Interviewer: The target is a probable nicotinate-nucleotide adenylyltransferase from Clostridia: MINSDKIIGIMGGTFNPIHKGHTGIARCAYEQSDIDEILFMPSGTPAYKDNSPIVSATDRCNMVKLAIKPFDYMSLSTIETDRPGNTYTADTLAQIYDSYKKIYFIIGADSLLYIQDWYHPEYICSHCHLLCANRDNNSASVLIEQKHFLADKYGAVIDFIDVPELPYSSTDIRKKVAMGLSVKEDVGEEVEEYIKSRKLYV

The starting minibinder is: SILEKMREFFGENEEYKDYYLAIIQALGQAENYDESRDVLNYYYQYVKKEGGKEDLADFLKELVEEVEALL

A model of the two together, with the target as the first chain:
Amino acid sequence: MINSDKIIGIMGGTFNPIHKGHTGIARCAYEQSDIDEILFMPSGTPAYKDNSPIVSATDRCNMVKLAIKPFDYMSLSTIETDRPGNTYTADTLAQIYDSYKKIYFIIGADSLLYIQDWYHPEYICSHCHLLCANRDNNSASVLIEQKHFLADKYGAVIDFIDVPELPYSSTDIRKKVAMGLSVKEDVGEEVEEYIKSRKLYV
Amino acid sequence: SILEKMREFFGENEEYKDYYLAIIQALGQAENYDESRDVLNYYYQYVKKEGGKEDLADFLKELVEEVEALL
Repeated sequence: MINSDKIIGIMGGTFNPIHKGHTGIARCAYEQSDIDEILFMPSGTPAYKDNSPIVSATDRCNMVKLAIKPFDYMSLSTIETDRPGNTYTADTLAQIYDSYKKIYFIIGADSLLYIQDWYHPEYICSHCHLLCANRDNNSASVLIEQKHFLADKYGAVIDFIDVPELPYSSTDIRKKVAMGLSVKEDVGEEVEEYIKSRKLYV
Repeated sequence: SILEKMREFFGENEEYKDYYLAIIQALGQAENYDESRDVLNYYYQYVKKEGGKEDLADFLKELVEEVEALL
């Protein structure tokens, strides 16, 4: 078994497409913690788009690669897209736990409020340090109560990170592309050119 | 709330546990109500196409409609 000396932060998501909200949150996590490297982990199947198919895992991974290129502390991990079947965080953590010195898992406030309903929440809470970004409308007191609950029940270690307003949405971006509008300010030039060249979201 | 309704339905219907786990994690990645609707609608269509789980399909359809009302 090979253990890295690296402390990593996991940035999960569908990334359909990745946008500046995703890289913004990851940057804040890196700057406010002792993370050495942020691993962007696109989720596998299934697709959950009603009126257009979720683009392929290959396209999503390629867009992530392009978006994170300016950041030398961000990298792509295909561990979830390479795994057949349902993609659960507990299974991902079980696969990589021994590979790193410490694992932070970056989550939003809504996810923190319902993480006890995830697959094997006791395993998640004992095999990573949770970093919660509150970009939702949840009050600080509700999140502090949830932190105490998870700490008492599962021994969870939870910290909050400060995130500025990041008004980006993959849904809005897909709508803009379908309308022929530029999304350069949302996803960056290289990702926008990739979307155009692959004719995604049209 | 939608999540409270889900906890209740799937608690009463343990045979659908795998669906619950998949949906709750996908909703955790949703950035807004539009994406939450898309997640729920995807699973509604998937269950409907699969057939034989009409109570689950009906429940998911109701959730889709509730999220659409919030938009």

Designer: All structures and effects described here are a model's predictions, plausible but unverified by measurement.

Interviewer: Binder E35 grazes target S170, T171 and R174, while binder N41 makes no lasting contact. Does E35D/N41V hurt binding?

Designer: No, predicted binding is essentially unchanged, and the starting design remains the incumbent. The shorter aspartate still brushes target S170 and T171, and the valine engages nothing, so little seems at stake.

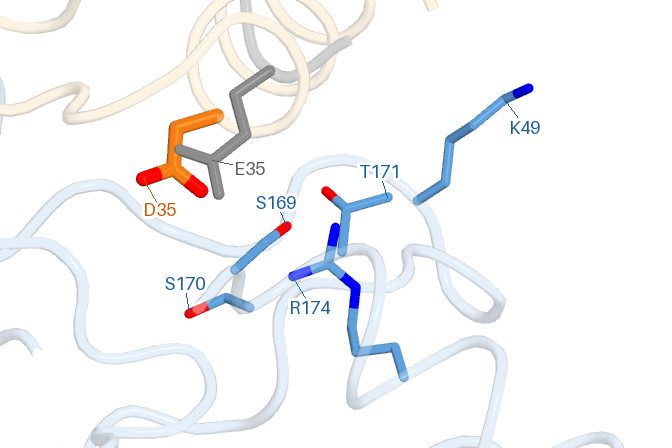
E35D near target S170, T171 and R174, with the old side chain gray, the new one orange and target residues blue. Dashes in these pictures mark polar contacts in a single prediction; the description keeps to bonds found in a majority of the models.

Interviewer: Binder Q29 rests on target G13, and binder D38 forms a salt bridge with target R174. Say whether Q29N/D38R hurts or helps.

Designer: It hurts predicted binding. No reliable pose emerges, but replacing an acid with arginine beside target R174 plausibly turns attraction into repulsion.

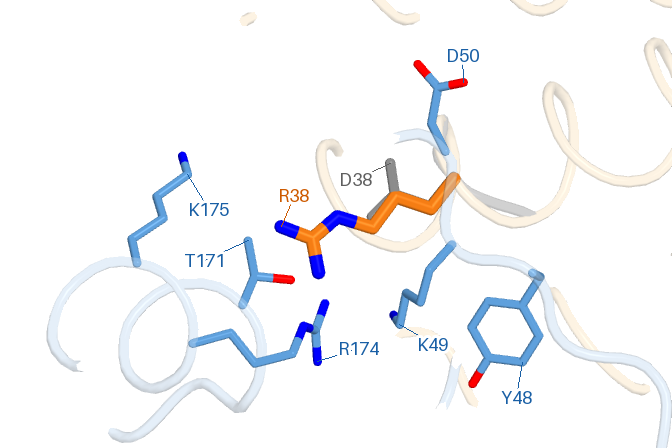
D38R laid onto the incumbent's pose, near target T171, R174 and K175.

Interviewer: Neither N41 nor Y43 of the binder steadily touches the target. N41F/Y43F: keep or toss?

Designer: Either. Modelled binding is about level, so the incumbent stays. Binder F43 meets target Y48, while binder D34 loses target T171 and K175. Gains and losses may cancel.

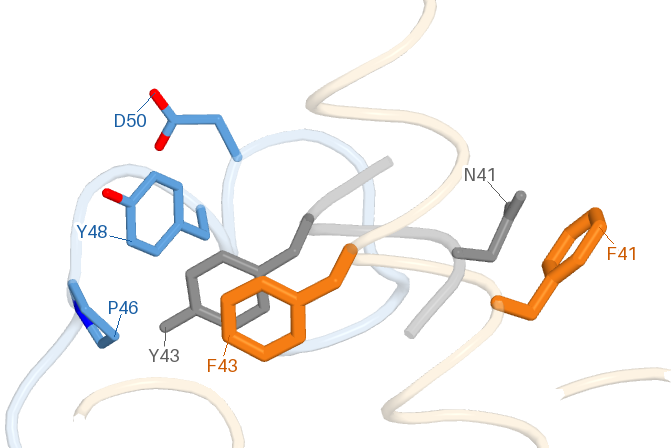
N41F/Y43F with target P46, Y48 and D50.

Interviewer: Binder N32 hydrogen-bonds to target S169, and binder Y42 lies against target P46, A47 and Y48. Is N32D/Y42Q likely to gain or lose affinity?

Designer: It is predicted to gain a great deal, and becomes the incumbent. The aspartate hydrogen-bonds to target S169 and T171, the glutamine meets target K49 and S52, and binder Q29 gains a hydrogen bond to target S43. A carboxylate may suit those hydroxyls better than an amide, though either substitution could be responsible.

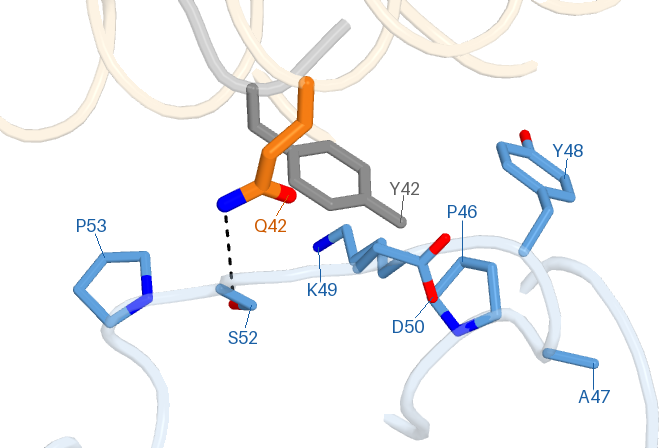
Y42Q with target P46, A47, Y48, K49 and S52.

Interviewer: Binder L3 leans on target Y114, and binder Y20 hydrogen-bonds to target D117. Does L3K/Y20I hurt binding?

Designer: Yes, in the prediction it does. The lysine adds a salt bridge to target D110, but the isoleucine loses hold of D117. The new bridge may not repay the loss of the tyrosine's hydroxyl and reach.

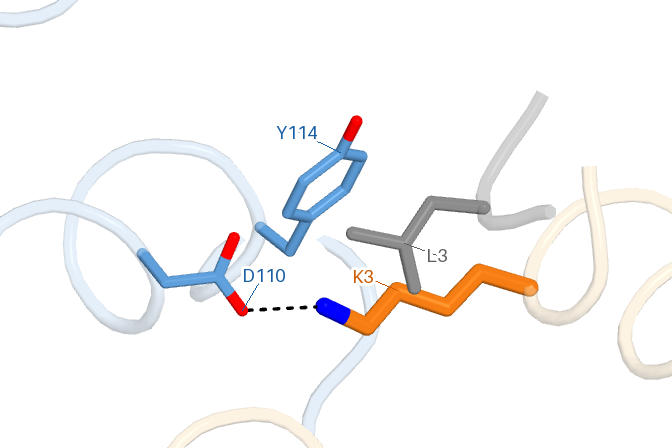
L3K with target D110 and Y114.

Interviewer: Binder I24 skims target Y114, D117 and W118. Binder D34 touches target T171 and pairs with K175. Does I24V/D34T hurt or help?

Designer: It hurts computed binding. The valine settles against target D117, and the threonine keeps T171 but cannot form the salt bridge, which may explain the decline.

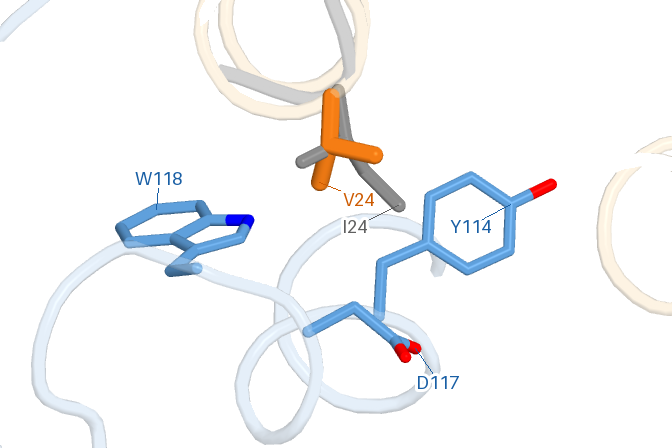
I24V with target Y114, D117 and W118.

Interviewer: Binder L21 sits against target Y88 and Y119, and binder Q25 also touches Y88. L21A/Q25M: keep or toss?

Designer: Toss; predicted binding worsens. The alanine retains both tyrosines, and the methionine reaches target Y88, T89 and W118, so the contacts offer no clear explanation.

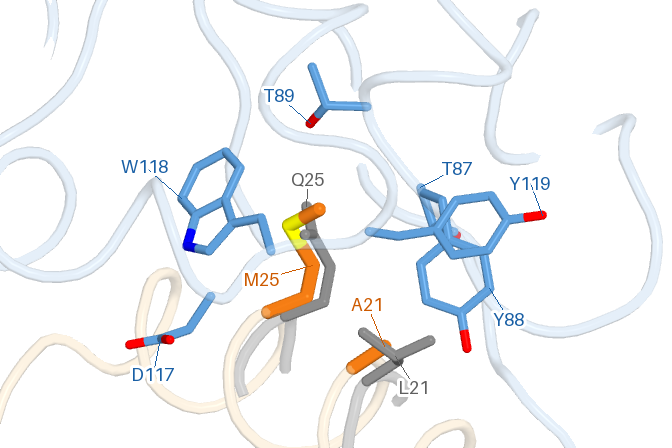
L21A/Q25M with target Y88, T89, W118 and Y119.

Interviewer: Binder G28 grazes target S111. Binder Q29 hydrogen-bonds to target S43, and binder E31 to target H19, H22 and S170. Binder E54 has no steady partner. Is G28Y/Q29E/E31F/E54D likely to gain or lose affinity?

Designer: A gain is predicted, making this the incumbent. The tyrosine nestles against target G12, F105, I107 and W118, hydrogen-bonding to the backbone of G12 and I106. The phenylalanine fits among target H19, G21, H22, I25 and R135. Binder E29 keeps the bond to target S43, and binder D54 stays uninvolved. Burying the rings probably outweighs lost salt bridges to target R174 and K175, though no substitution is isolated.

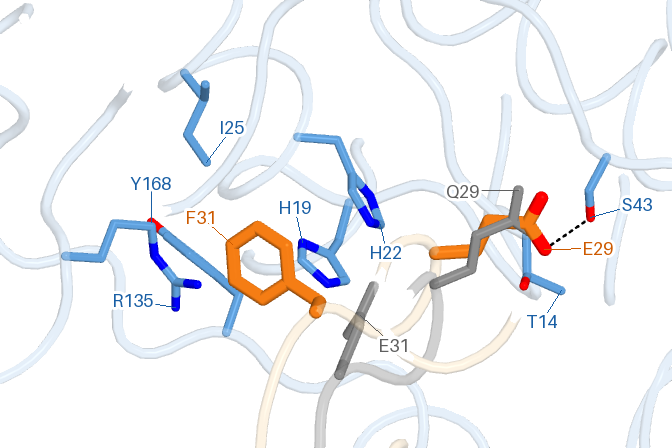
Q29E/E31F with target H19, H22, I25, S43 and R135.

Interviewer: Binder F31 occupies that histidine-lined site. Binder L3 touches target D110 and Y114, binder D34 target T171, and binder Q42 target Y48 and S52. Does L3V/F31Y/D34A/Q42K hurt binding?

Designer: Yes, modelled binding weakens. The valine loses target D110, the alanine keeps T171, and the lysine pairs with D50. The tyrosine trades target H19 and G21 for M11 and G12. Its hydroxyl may displace the ring, but the other substitutions could also cost.

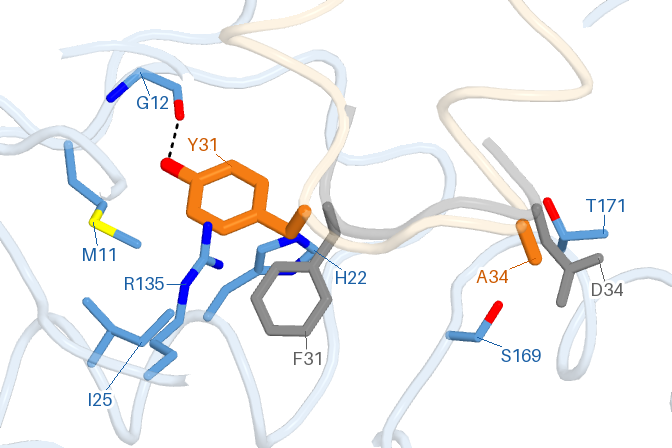
F31Y/D34A with target M11, G12, H22, R135 and T171.

Interviewer: Binder D18 brushes target Y88. Binder Y20 and E35 hydrogen-bond to target D117 and S170 respectively, and binder D38 pairs with target R174. Say whether D18I/Y20I/E35N/D38H hurts or helps.

Designer: It hurts predicted binding badly, leaving no dependable pose. Removing polar anchors from separate helices at once is a plausible cause.

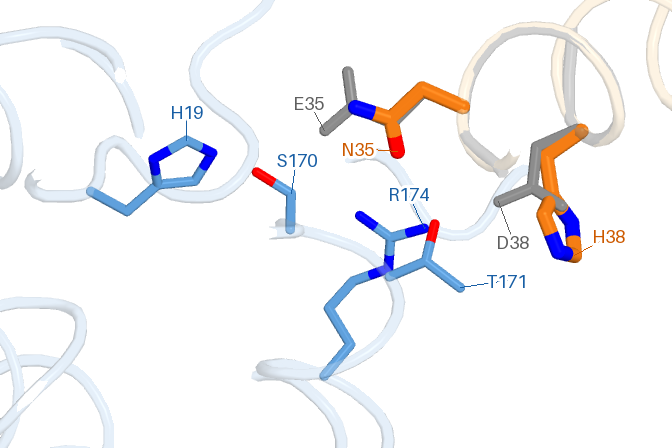
E35N/D38H laid onto the incumbent's pose, near target S170, T171 and R174.

Interviewer: Binder E29 contacts target G13 and S43, and binder F31 lies by target H19 and H22. E29Q/F31E restores their starting residues: keep or toss?

Designer: Toss; expected binding falls sharply. The glutamine touches target S43 without a hydrogen bond, the glutamate bonds to H22 and S170, and binder Y28 loses target G12. This suggests the tyrosine depends on one or both of the replaced neighbours to sit well.

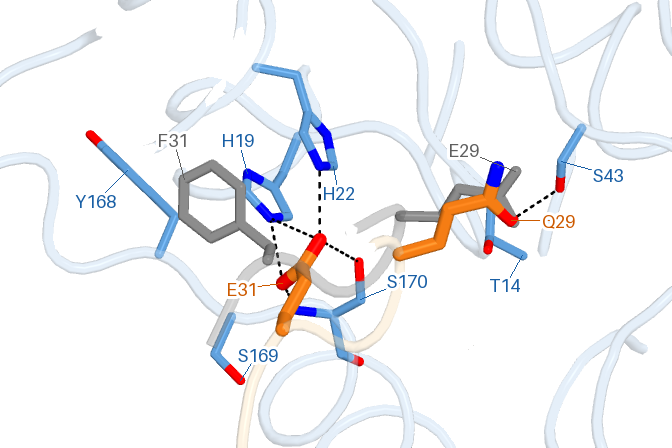
E29Q/F31E with target H19, H22, S43 and S170.

Interviewer: Binder R7 rests on target Y114 and forms a salt bridge with D117, to which binder Y20 hydrogen-bonds. Is R7I/Y20K likely to gain or lose affinity?

Designer: A large loss is predicted. Neither new residue holds the target, and the pose shifts. The arginine and tyrosine probably fix this end of the binder by gripping target D117 together.

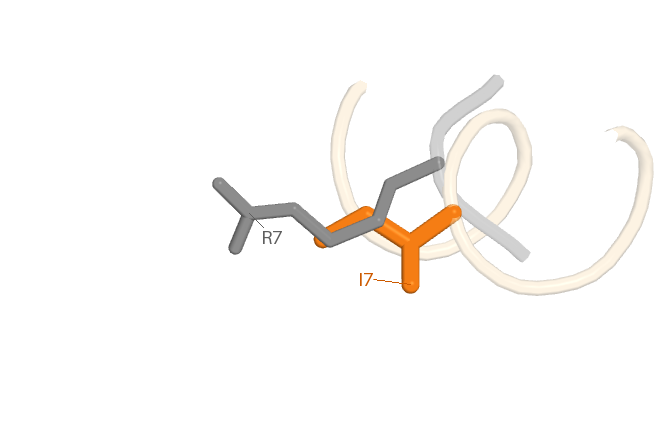
R7I, with the incumbent laid onto the variant's pose.

Interviewer: Binder L21 touches target Y88 and Y119, and binder Y43 target Y48. Binder E29 bonds to target S43 near E80, and binder E35 to target S170. Does L21I/E29K/E35R/Y43F hurt binding?

Designer: Yes, severely in the prediction, with no trustworthy pose. Lysine near target E80 looks attractive on paper, but the charge reversals may disrupt the serine hydrogen bonds and put arginine close to target R174.

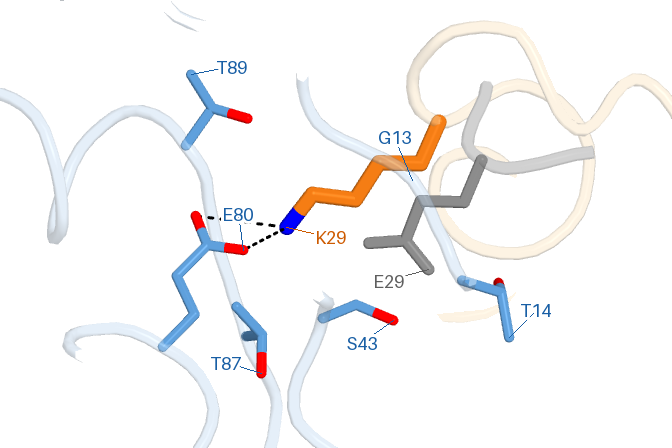
E29K with target G13, S43 and E80.

Interviewer: Binder Y28 fills the pocket by target G12 and W118, and binder E29 bonds to target S43. Binder L3 touches target D110 and Y114, and binder D34 target T171. Does L3I/Y28L/E29T/D34I hurt or help?

Designer: It greatly hurts computed binding, and the binder's placement becomes uncertain. Leucine lacks the length and hydroxyl with which tyrosine bonds to the target's backbone, which may be part of the cause.

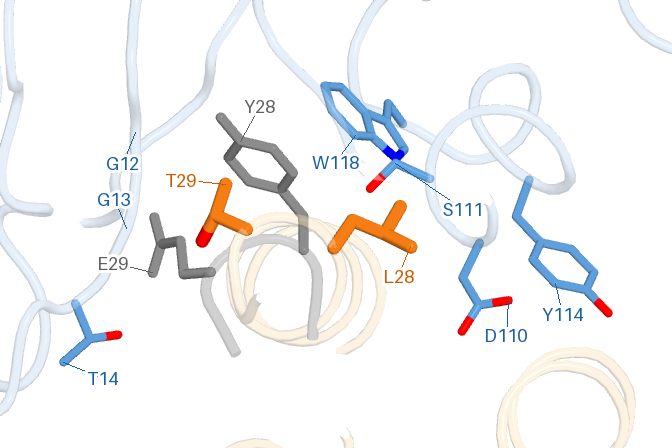
Y28L/E29T with target G12, G13, S111 and W118.

Interviewer: Binder E4 hydrogen-bonds to target Y114 through backbone and side chain. Binder D34 touches target T171 near the like-charged D172. E4A/D34N: keep or toss?

Designer: Toss; modelled binding worsens. The alanine keeps only the backbone bond, and the asparagine still touches target T171. Any relief from repulsion apparently fails to offset the lost side-chain bond.

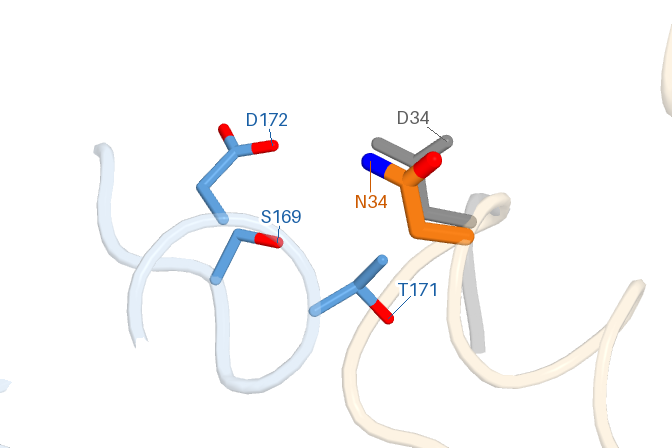
D34N with target S169, T171 and D172.

Interviewer: Binder E29 and D32 hydrogen-bond to target S43 and S169 respectively, while binder K17 and E66 lack stable contacts. Is K17N/E29Q/D32N/E66D likely to gain or lose affinity?

Designer: It is predicted to lose heavily, with no convincing pose. Both interface substitutions turn an acid into a similarly shaped amide, suggesting that charge matters at one or both positions.

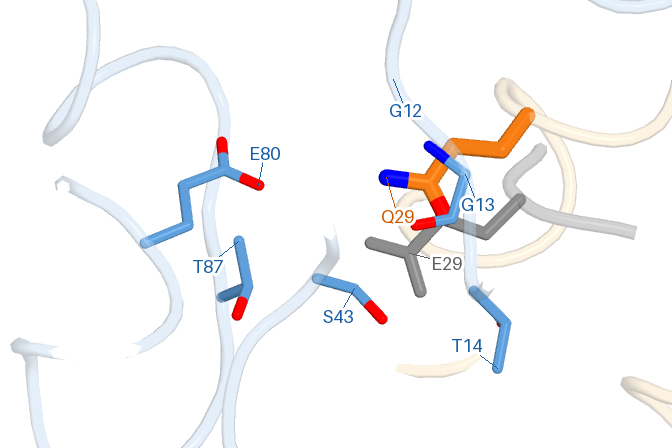
E29Q with target G13, S43 and E80.

Interviewer: Which design comes out best?

Designer: The one carrying G28Y/Q29E/E31F/N32D/Y42Q/E54D, predicted to bind far better than the start, with a confidently modelled interface: SILEKMREFFGENEEYKDYYLAIIQALYEAFDYDESRDVLNQYYQYVKKEGGKDDLADFLKELVEEVEALL

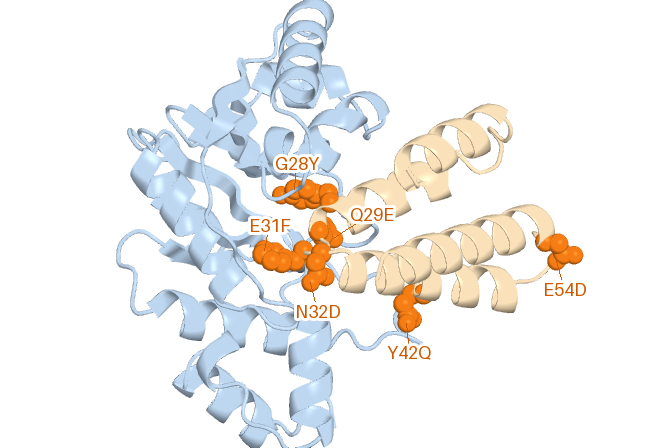
The final complex, with the target pale blue, the binder pale orange and the substituted side chains as orange spheres.

Interviewer: What does this target want from a binder?

Designer: The predictions favor an aromatic centre: tyrosine at binder position 28, reaching the backbone of target G12 and I106, and phenylalanine at 31, against target H19, H22 and I25. Around it they favor acids at 29, 32 and 38, facing target S43, S169 and R174 respectively.

Further along, they favor binder R7 and Y20 holding target D117, binder E4 bonding to target Y114, and binder L21 and Q25 against target Y88.

They disfavor variants that shrink the central rings, neutralize or reverse those acids, or release target D117, and a new salt bridge elsewhere is no guarantee of improvement. Because the substitutions come in groups, each position's role remains an inference.